This target is a DUF1330 domain-containing protein from Pseudomonadota; the stretch shown may be a single domain of it.

Target sequence: MVSAARIDAVPVCCIFDKGATSVNGPEVLVVVEVLEVRDQAAFDAYRAEARQQSSARGGMTLARESATFEGDAFGDLMVQRWPSEAIFRSWQESDEYRPLLERRRKAADLRLAVLPLS

The site is a patch of neighbouring strands and loops. Leu29, Val31, Leu77, Val79 and Leu115 give it a greasy surface, Leu62 and Leu117 add to this from loops, and Glu33, Arg81 and Arg111 supply charge. The binder is a 68-residue minibinder that meets this patch mainly through its helices 3 and 4.

Starting design: MRREAERLFSDIRDEDEVRAFLRGNGGNYLFRIFVIIFRRYRSARSRSRRRQLARILVALFRAIERES

Predicted starting complex, target first:
């Protein structure tokens, strides 16, 4: 039973490369849970740049919201739609994203879950 | 779409928690329900409950898209 922040799916063949991975597969939701923010300004800058990179690859970020109910605070939960897990994984492993990932890790702690849309 | 959300609410046993959540903001209430269900998904102990909650999360996401 998966209770971690991430569910890894079997890679599907990439449309640019017929090797071990593929971009075929169902659309996915990537749910990003913000556990802690150490540097809000750096995290905001990270998110703006990450949105630009992800949008270029077909990722779509939905609204995110912090909520408080009778004194209880909910952390930020960001939901993204991606054309496939393989496309999302390709971005996460890309040279373009690598320096941004390092900035993210300094600024905040996140946890991810991947849910197939089909 | 409204019927889809109502079916999801009927599966939740803590109606006071959901009602309070919706009263706290007049905006994107479906996303707030999504947050509640995701917390249950994260803490679910059985595979069948986790699968059920994942289906609810996908349904909520699609409803949120239609409202956007």
């Amino acid at each position: 039973m998966v209770s971690a922040a991430r569910i890894d799916a079997v890679p599907v063949c990439c449309i640019f490369d017929k090797g071990a991975t593929s971009v075929n597969g169902p659309e996915v939701l990537v749910v990003v849970e913000v556990l802690e923010v150490r540097d809000q300004a750096a995290f905001d800058a990270y998110r703006a740049e990450a949105r630009q990179q992800s949008s270029a690859r077909g990722g779509m970020t939905l609204a995110r919201e912090s909520a408080t109910f009778e004194g209880d605070a909910f952390g930020d939960l960001m939901v993204q739609r991606w054309p496939s897990e393989a496309i999302f994984r390709s971005w996460q492993e890309s040279d373009e994203y690598r320096p941004l990932l390092e900035r993210r890790r300094k600024a905040a702690d996140l946890r991810l879950a991947v849910l197939p849309l089909s | 779409m409204r019927r889809e959300a109502e079916r999801l609410f009927s599966d939740i046993r803590d109606e006071d928690e959901v009602r309070a959540f919706l009263r706290g903001n007049g905006g994107n209430y479906l996303f707030r329900i999504f947050v509640i269900i995701f917390r249950r998904y994260r803490s679910a102990r059985s595979r069948s409950r986790r699968r059920q909650l994942a289906r609810i999360l996908v349904a909520l996401f699609r409803a949120i898209e239609r409202e956007s």

All structures and binding outcomes here are computed, not measured in any experiment. Each variant is compared with the parent, the best design so far.

## Variant 1: M1P/S48R

If we swap in the M1P/S48R variant, is the binder predicted to hold onto the target any differently? Met1 lies in the loop at the start of the chain and Ser48 in helix 4. Neither has a steady contact with the target.

Result: Yes, it is predicted to hold on better, and it becomes the parent. Pro1 and Arg48 also lack steady target contacts, though the binder's pose shifts. The contacts don't explain the gain, and the two replacements can't be separated.

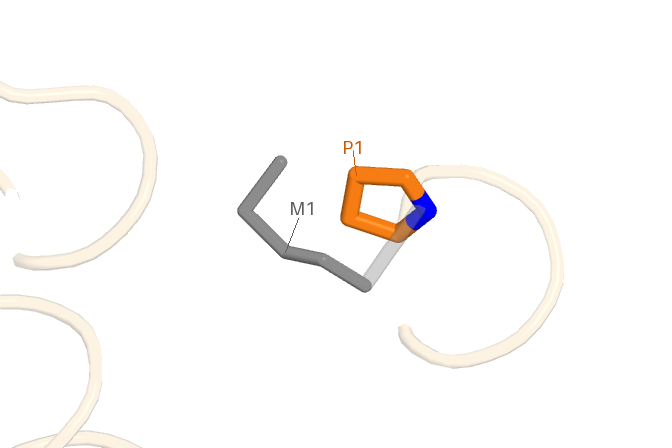
Close-up of M1P, with the old binder laid onto the new pose; old side chain gray, new one orange, and no target residue close enough to be drawn. Only one of the repeated predictions is pictured each time, with dashes for its possible hydrogen bonds; the text follows the consensus of the predictions, so the two can differ.

## Variant 2: R32M/F34W/F38M

Can you tell whether the R32M/F34W/F38M variant is predicted to bind the target less or more avidly than the parent? All three positions are in helix 3. Phe34 packs against target Leu29, Val31, Leu77 and Val79, and Phe38 against target Val31, Glu33, Leu77 and Ala113. Arg32 has no steady contact.

Result: Far less avidly, by prediction, so the parent stays. The new side chains have no reliable placement. Two Phe rings that fill the greasy patch are replaced at once, which may be the cause, but no single replacement can be blamed.

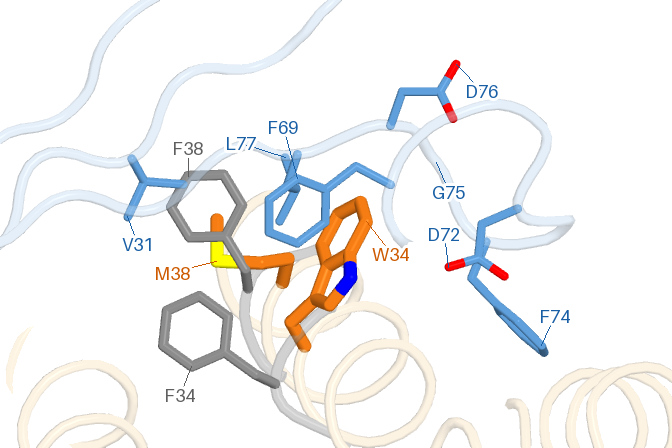
Close-up of F34W and F38M, laid onto the earlier design's pose, with target residues including Val31, Phe74 and Leu77.

## Variant 3: N28K/Q52R/R62Y

Would N28K/Q52R/R62Y disrupt the predicted binding? Asn28, in helix 3, only grazes target Arg64 and Thr68. Gln52, in helix 4, has no steady contact. Arg62, also in helix 4, sits near the like charge of target Arg81, while its side chain hydrogen-bonds to the backbone of target Leu117.

Result: Yes, binding is predicted to be plainly weaker, and the parent stays. Tyr62 keeps the hydrogen bond and also packs against Leu117, while Lys28 and Arg52 have no steady contact. The pose shifts, but these contacts don't account for the loss.

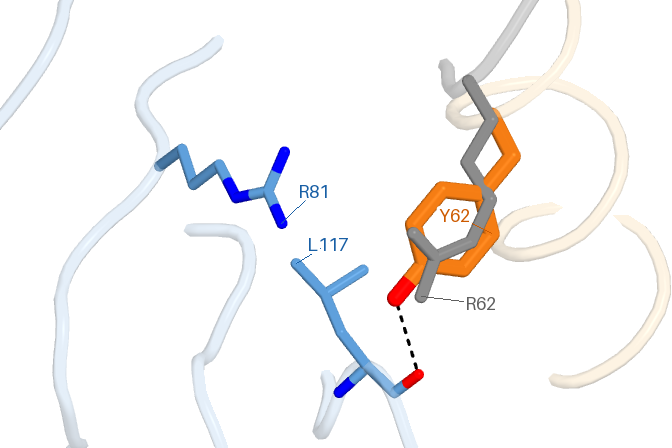
Close-up of R62Y, with target Arg81 and Leu117.

## Variant 4: D14S/F21Y/R42L/F61L

Does D14S/F21Y/R42L/F61L leave the binder's predicted affinity intact? Asp14 (a loop) and Phe21 (helix 2) lack steady target contacts. Arg42, in helix 3, forms a salt bridge with target Glu33, packs against Arg111 despite the like charge, and hydrogen-bonds to the backbone of Leu112. Phe61, in helix 4, packs against target Leu29, Leu62, Val79 and Arg81.

Result: No, predicted affinity drops sharply, and the parent stays. No dependable pose shows where the new side chains go. Leu42 can't pair with Glu33's charge, which may contribute, but four replacements came together.

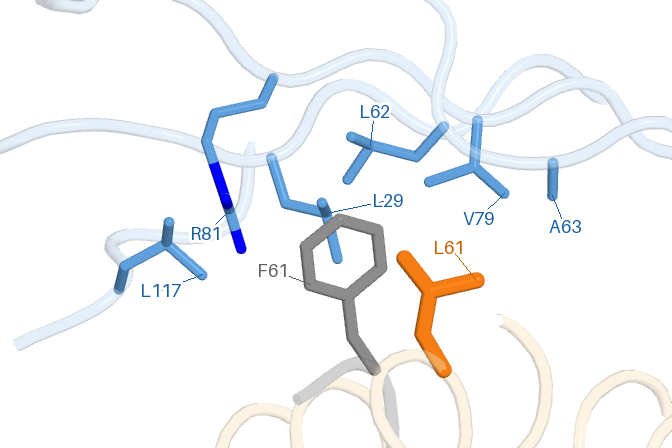
Close-up of F61L, with target residues including Leu29, Leu62, Val79 and Arg81.

## Variant 5: F21Y/F31L/F38Y/R62K

If F21Y/F31L/F38Y/R62K goes in, is the binder predicted to keep its hold? Phe31, in helix 3, packs against target Phe69, Leu77 and Val79. Phe38 lies against Val31, Glu33, Leu77 and Ala113. Arg62 hydrogen-bonds to the backbone of Leu117 close to Arg81, and Phe21 has no steady contact.

Result: No, it is predicted to lose much of its hold, and the parent is kept. The new contacts can't be read with confidence. Tyr38 would bring a polar hydroxyl to a largely greasy spot, a possible cost, though the group hides each share.

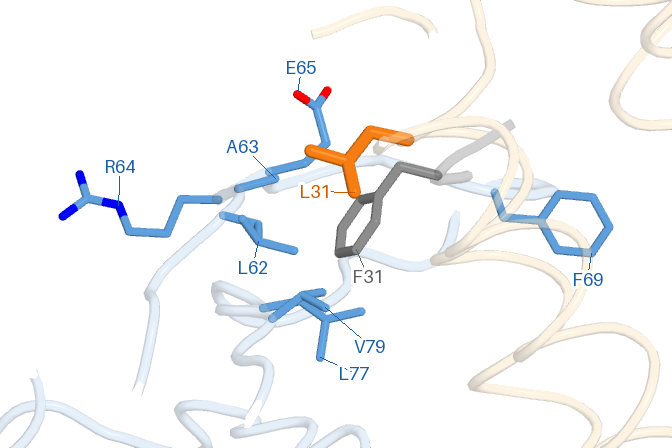
Close-up of F31L, with target residues including Leu62, Phe69, Leu77 and Val79.

## Variant 6: I36V/Y41W/A54R/S68Q

Is the I36V/Y41W/A54R/S68Q variant predicted to bind more avidly than the parent, or less? In helix 3, Ile36 packs against target Phe74 and Tyr41 against target Leu115. Ala54, in helix 4, touches Leu115 only lightly. Ser68, at the chain's end, has no steady contact.

Result: Much less avidly, by prediction; the parent stays. The model doesn't settle on a trustworthy arrangement. Trp41 is bulkier than Tyr and may fit poorly beside Leu115, but that is only one candidate among four.

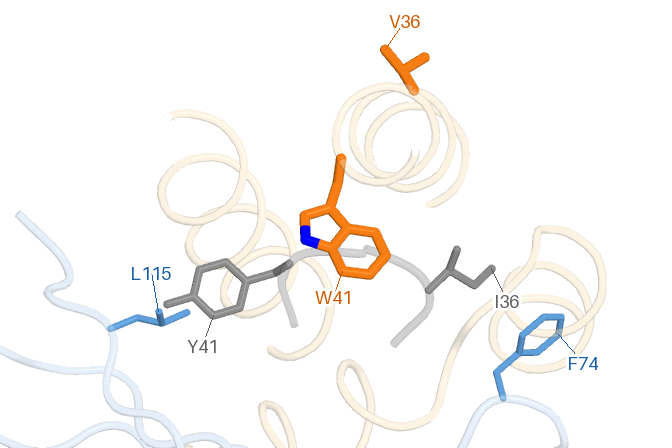
Close-up of I36V and Y41W, laid onto the earlier design's pose, with target Phe74 and Leu115.

## Variant 7: D14G/E17D/F34L/R39K

Would D14G/E17D/F34L/R39K disturb the predicted binding? Asp14 (a loop) and Glu17 (helix 2) have no steady target contacts. In helix 3, Phe34 packs against Leu29, Val31, Leu77 and Val79, while Arg39 lies against target Phe74.

Result: Yes, strongly, according to the prediction, and the parent stays. The new side chains can't be placed reliably. Leu34 is smaller than Phe and may fill the greasy patch less well, but this variant can't isolate it.

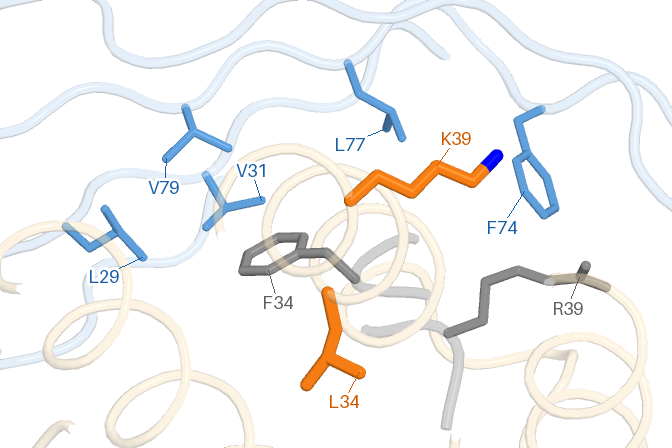
Close-up of F34L and R39K, with target Leu29, Val31, Phe74, Leu77 and Val79.

## Variant 8: F61Y

Does F61Y leave the predicted affinity intact? Phe61, in helix 4, packs against target Leu29, Leu62, Val79 and Arg81. The replacement keeps the aromatic ring and adds a hydroxyl.

Result: No, predicted affinity drops plainly, and the parent stays. Tyr61 still packs against Leu29 and Leu62, adds Leu117, and hydrogen-bonds to Arg81, but its packing on Val79 is gone. Gains and losses are mixed, so the contacts don't clearly explain the drop.

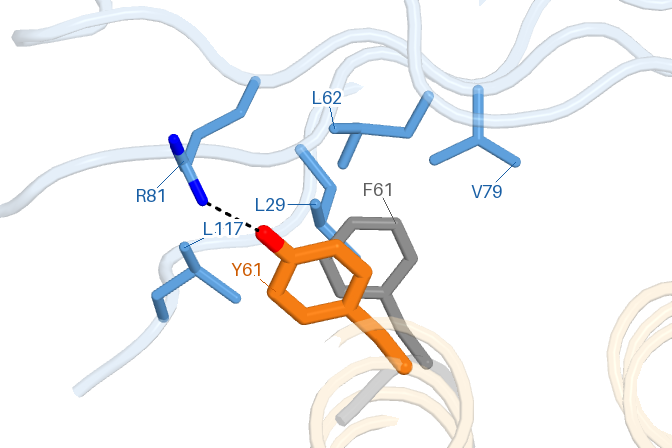
Close-up of F61Y, with target Leu29, Leu62, Val79, Arg81 and Leu117.

## Variant 9: E65Q

If we swap in E65Q alone, is the binder predicted to hold on any differently? Glu65, in helix 4, forms a salt bridge with target Arg81. Gln is similar in size but carries no charge.

Result: Yes, it is predicted to lose much of its hold, and the parent stays. No confident placement emerges for Gln65. The likely reason is the missing negative charge, since a neutral side chain can't form a salt bridge with Arg81.

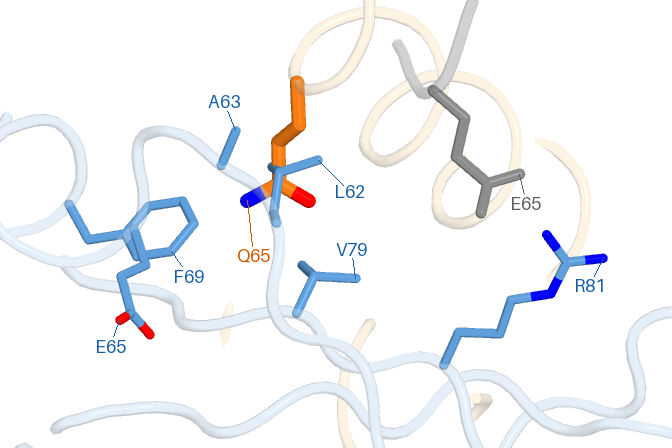
Close-up of E65Q, laid onto the earlier design's pose, with target residues including Leu62, Val79 and Arg81.

## Variant 10: F34L

Is the F34L variant predicted to bind the target less or more avidly than the parent? This replacement now stands alone. Phe34 packs against target Leu29, Val31, Leu77 and Val79.

Result: Far less avidly, by prediction, so the parent stays. Leu34's own contacts remain uncertain. Losing the larger aromatic ring probably leaves the greasy patch less well filled, and here no other replacement shares the blame.

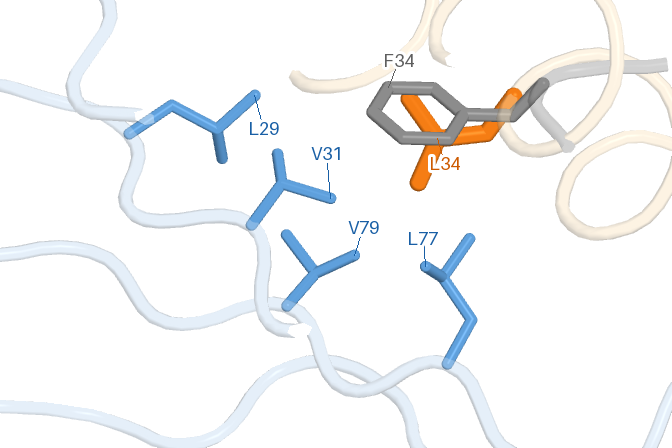
Close-up of F34L, with target Leu29, Val31, Leu77 and Val79.

## Variant 11: L57W

Would L57W disrupt the predicted binding? Leu57, in helix 4, packs against target Leu115. Trp is also largely greasy, but much bigger.

Result: Yes, binding is predicted to be badly disrupted, and the parent stays. The model offers no firm position for Trp57. Its extra bulk probably doesn't suit the space beside Leu115.

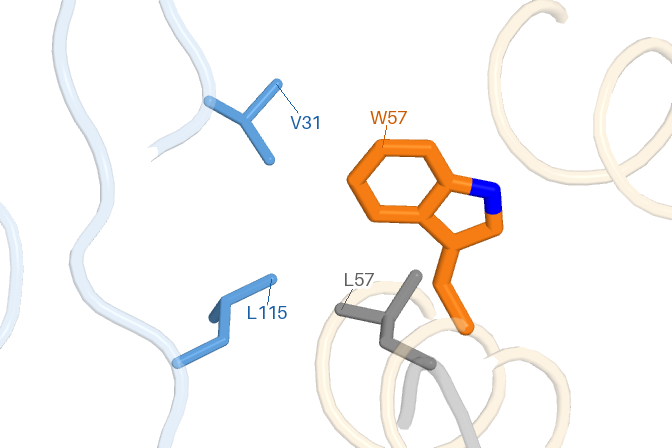
Close-up of L57W, with target Val31 and Leu115.

## Variant 12: V58A

Does V58A leave the predicted affinity intact? Val58, in helix 4, packs against target Leu117. Ala is smaller but still nonpolar.

Result: No, predicted affinity increases, and this variant becomes the parent. Ala58 still packs against Leu117, and the pose shifts. The smaller side chain may relieve crowding here.

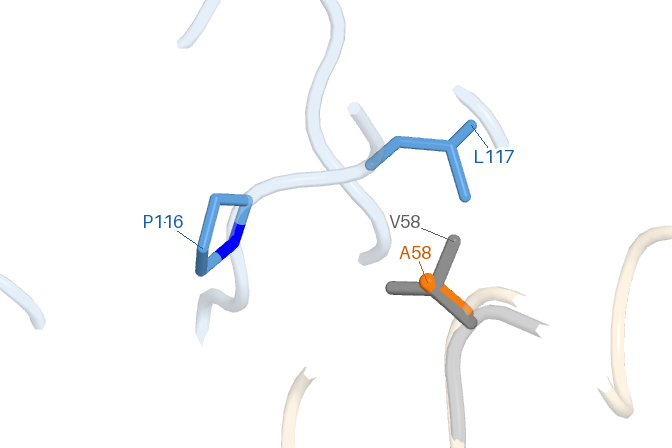
Close-up of V58A, with the old binder laid onto the new pose, and target Pro116 and Leu117.

## Variant 13: Y29S

If Y29S goes in, does the predicted hold on the target change? Tyr29 is in helix 3 but makes no steady contact with the target. The replacement removes a large aromatic ring.

Result: Not really; it is predicted to bind about the same, and the parent is kept. Ser29 has no steady contact either, which fits a position that plays little direct part in the interface.

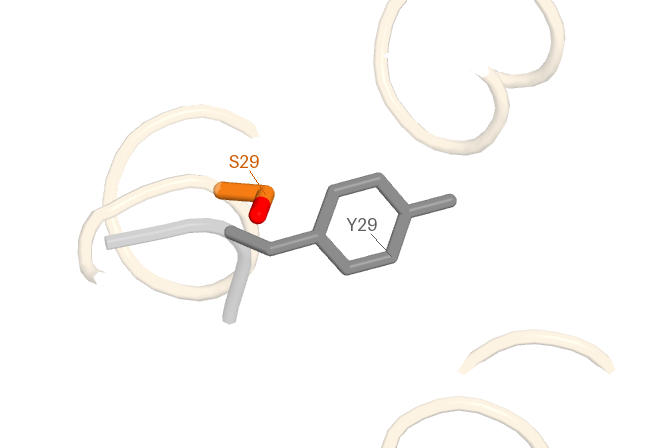
Close-up of Y29S, with no target residue close enough to be drawn.

## Variant 14: R39E/R40K/R42K/A58R

Is R39E/R40K/R42K/A58R predicted to bind more or less avidly than the parent? In helix 3, Arg39 packs against target Phe74 and Arg40 has no steady contact. Arg42 packs against target Ile7 and Arg111 and forms a salt bridge with Glu33. Ala58, in helix 4, packs against Leu117.

Result: Far less avidly, by prediction; the parent stays. Where the four new side chains settle is unclear. Arg58 would put a long, charged side chain where a small nonpolar one packs, a plausible but unisolated cause.

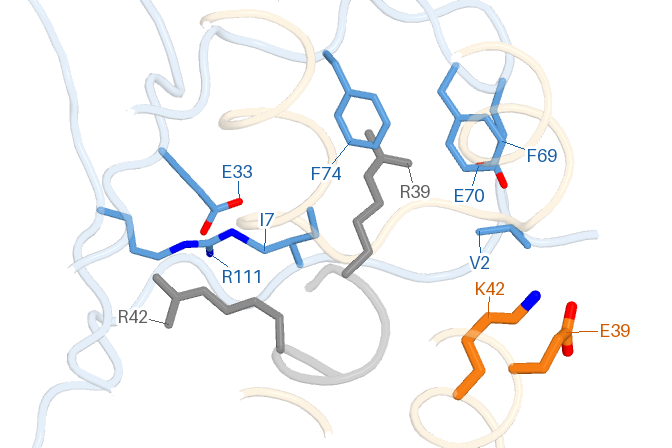
Close-up of R39E and R42K, laid onto the earlier design's pose, with target residues including Ile7, Glu33, Phe74 and Arg111.

## Variant 15: E17S/R32Y/R42Y/R50E

Would E17S/R32Y/R42Y/R50E disrupt the predicted binding? Glu17 (helix 2) and Arg32 (helix 3) make only slight contact, with target Phe69 and Ala67 respectively. Arg42 forms a salt bridge with Glu33 and packs against Ile7 and Arg111. Arg50, in helix 4, has no steady contact.

Result: Yes, severely, by prediction, and the parent stays. The new interface can't be resolved with confidence. Tyr42 lacks the positive charge that pairs with Glu33, which may matter, though the replacements aren't separated.

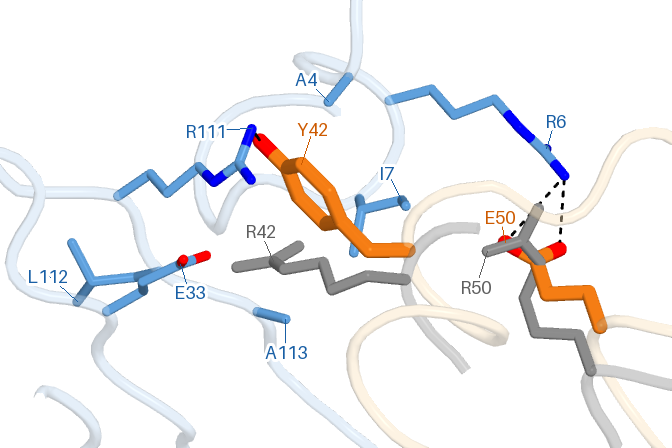
Close-up of R42Y and R50E, with target residues including Ile7, Glu33 and Arg111.

## Variant 16: N25Y/Q52K/A54R/F61Y

Does N25Y/Q52K/A54R/F61Y leave the predicted affinity intact? Asn25 (a loop) and Gln52 (helix 4) have no steady target contacts. Ala54 just brushes target Leu115. Phe61 packs against Leu29, Leu62, Val79, Arg81 and Leu117.

Result: No, predicted affinity increases, and this variant becomes the parent. Arg54 packs against Leu115, and its side chain hydrogen-bonds to the backbone of Pro116 and Ser118. Tyr61 keeps its neighbours except Leu117, while Phe31 loses its packing on Val79. Tyr25 and Lys52 have no steady contact, and the pose shifts. Arg54's longer, polar side chain may help, but the gain belongs to the group.

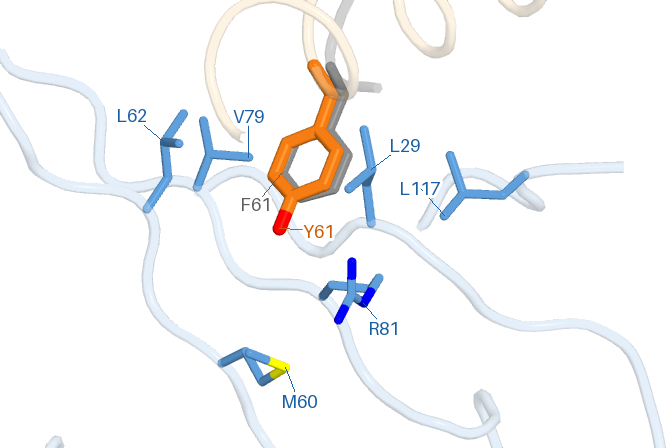
Close-up of F61Y, with target residues including Leu29, Leu62, Val79, Arg81 and Leu117.

## Variant 17: R13P

If we swap in R13P, is the binder predicted to hold on as before? Arg13 sits in a loop, with no steady contact with the target.

Result: No, it is predicted to lose much of its hold, and the parent stays. Pro13 doesn't touch the target steadily either, so the contacts can't explain the loss. Proline's rigidity may disturb the binder's own fold.

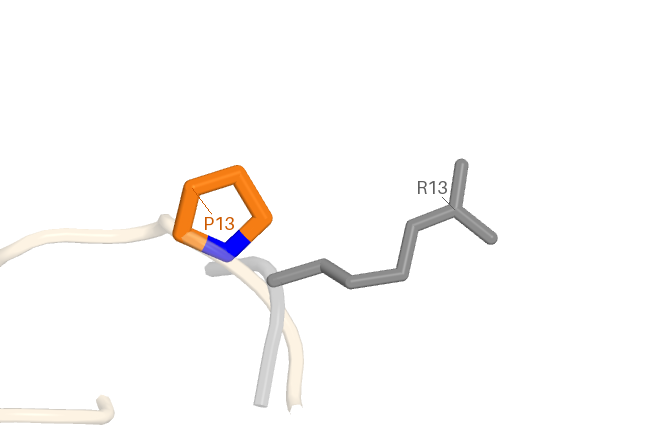
Close-up of R13P, with no target residue close enough to be drawn.

## Variant 18: I36V/R51E/L53A

Is the I36V/R51E/L53A variant predicted to bind less or more avidly than the parent? Ile36 is in helix 3, and Arg51 and Leu53 are in helix 4. In this parent, none has a steady target contact.

Result: More avidly, by prediction, and it becomes the parent. Val36, Glu51 and Ala53 make no steady target contacts either. The interface doesn't explain the gain, nor can it be assigned to one replacement.

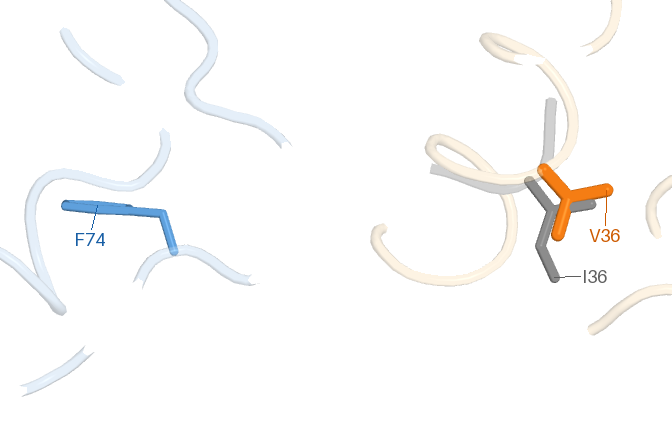
Close-up of I36V, with target Phe74.

## The best design and what the target wants

The best design overall is this last variant, predicted to bind far better than the starting design, with a confidently modelled interface.

Final design: PRREAERLFSDIRDEDEVRAFLRGYGGNYLFRIFVVIFRRYRSARSRRRREKARRILAALYRAIERES

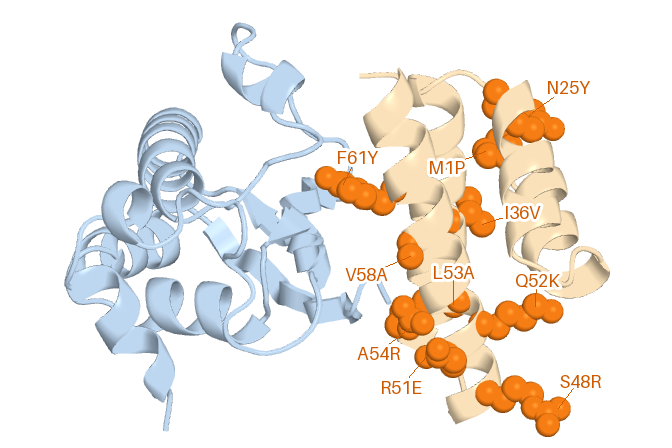
The whole final complex, with the target pale blue, the binder pale orange, and the side chains that differ from the start shown as orange spheres.

The predictions favor a greasy, aromatic face on helix 3. Phe34 is the clearest case: it covers target Leu29, Val31, Leu77 and Val79, and Leu alone in its place is costly. Phe31, Phe38 and Tyr41 also line this face, but their replacements were tried only in groups, so the case for keeping them is weaker.

On helix 4, position 57 favors Leu over bulky Trp beside target Leu115, and position 58 favors small, nonpolar Ala over Val at Leu117. Position 61 is less settled: Tyr is worse alone in an earlier parent, yet sits in a later group that improves. Arg54 gains contacts in that same group, but an earlier group containing it fails.

Charge needs matching too. Glu65 should stay negative to pair with target Arg81, since neutral Gln alone is costly. Arg42 pairs with target Glu33, and every group that replaces it does far worse, though none isolates it.

What to avoid, then, is shrinking Phe34, neutralising Glu65, crowding position 57, or placing proline at position 13. Tyr29, by contrast, appears free to change. Gains without new contacts are a reminder that the interface alone doesn't explain every prediction.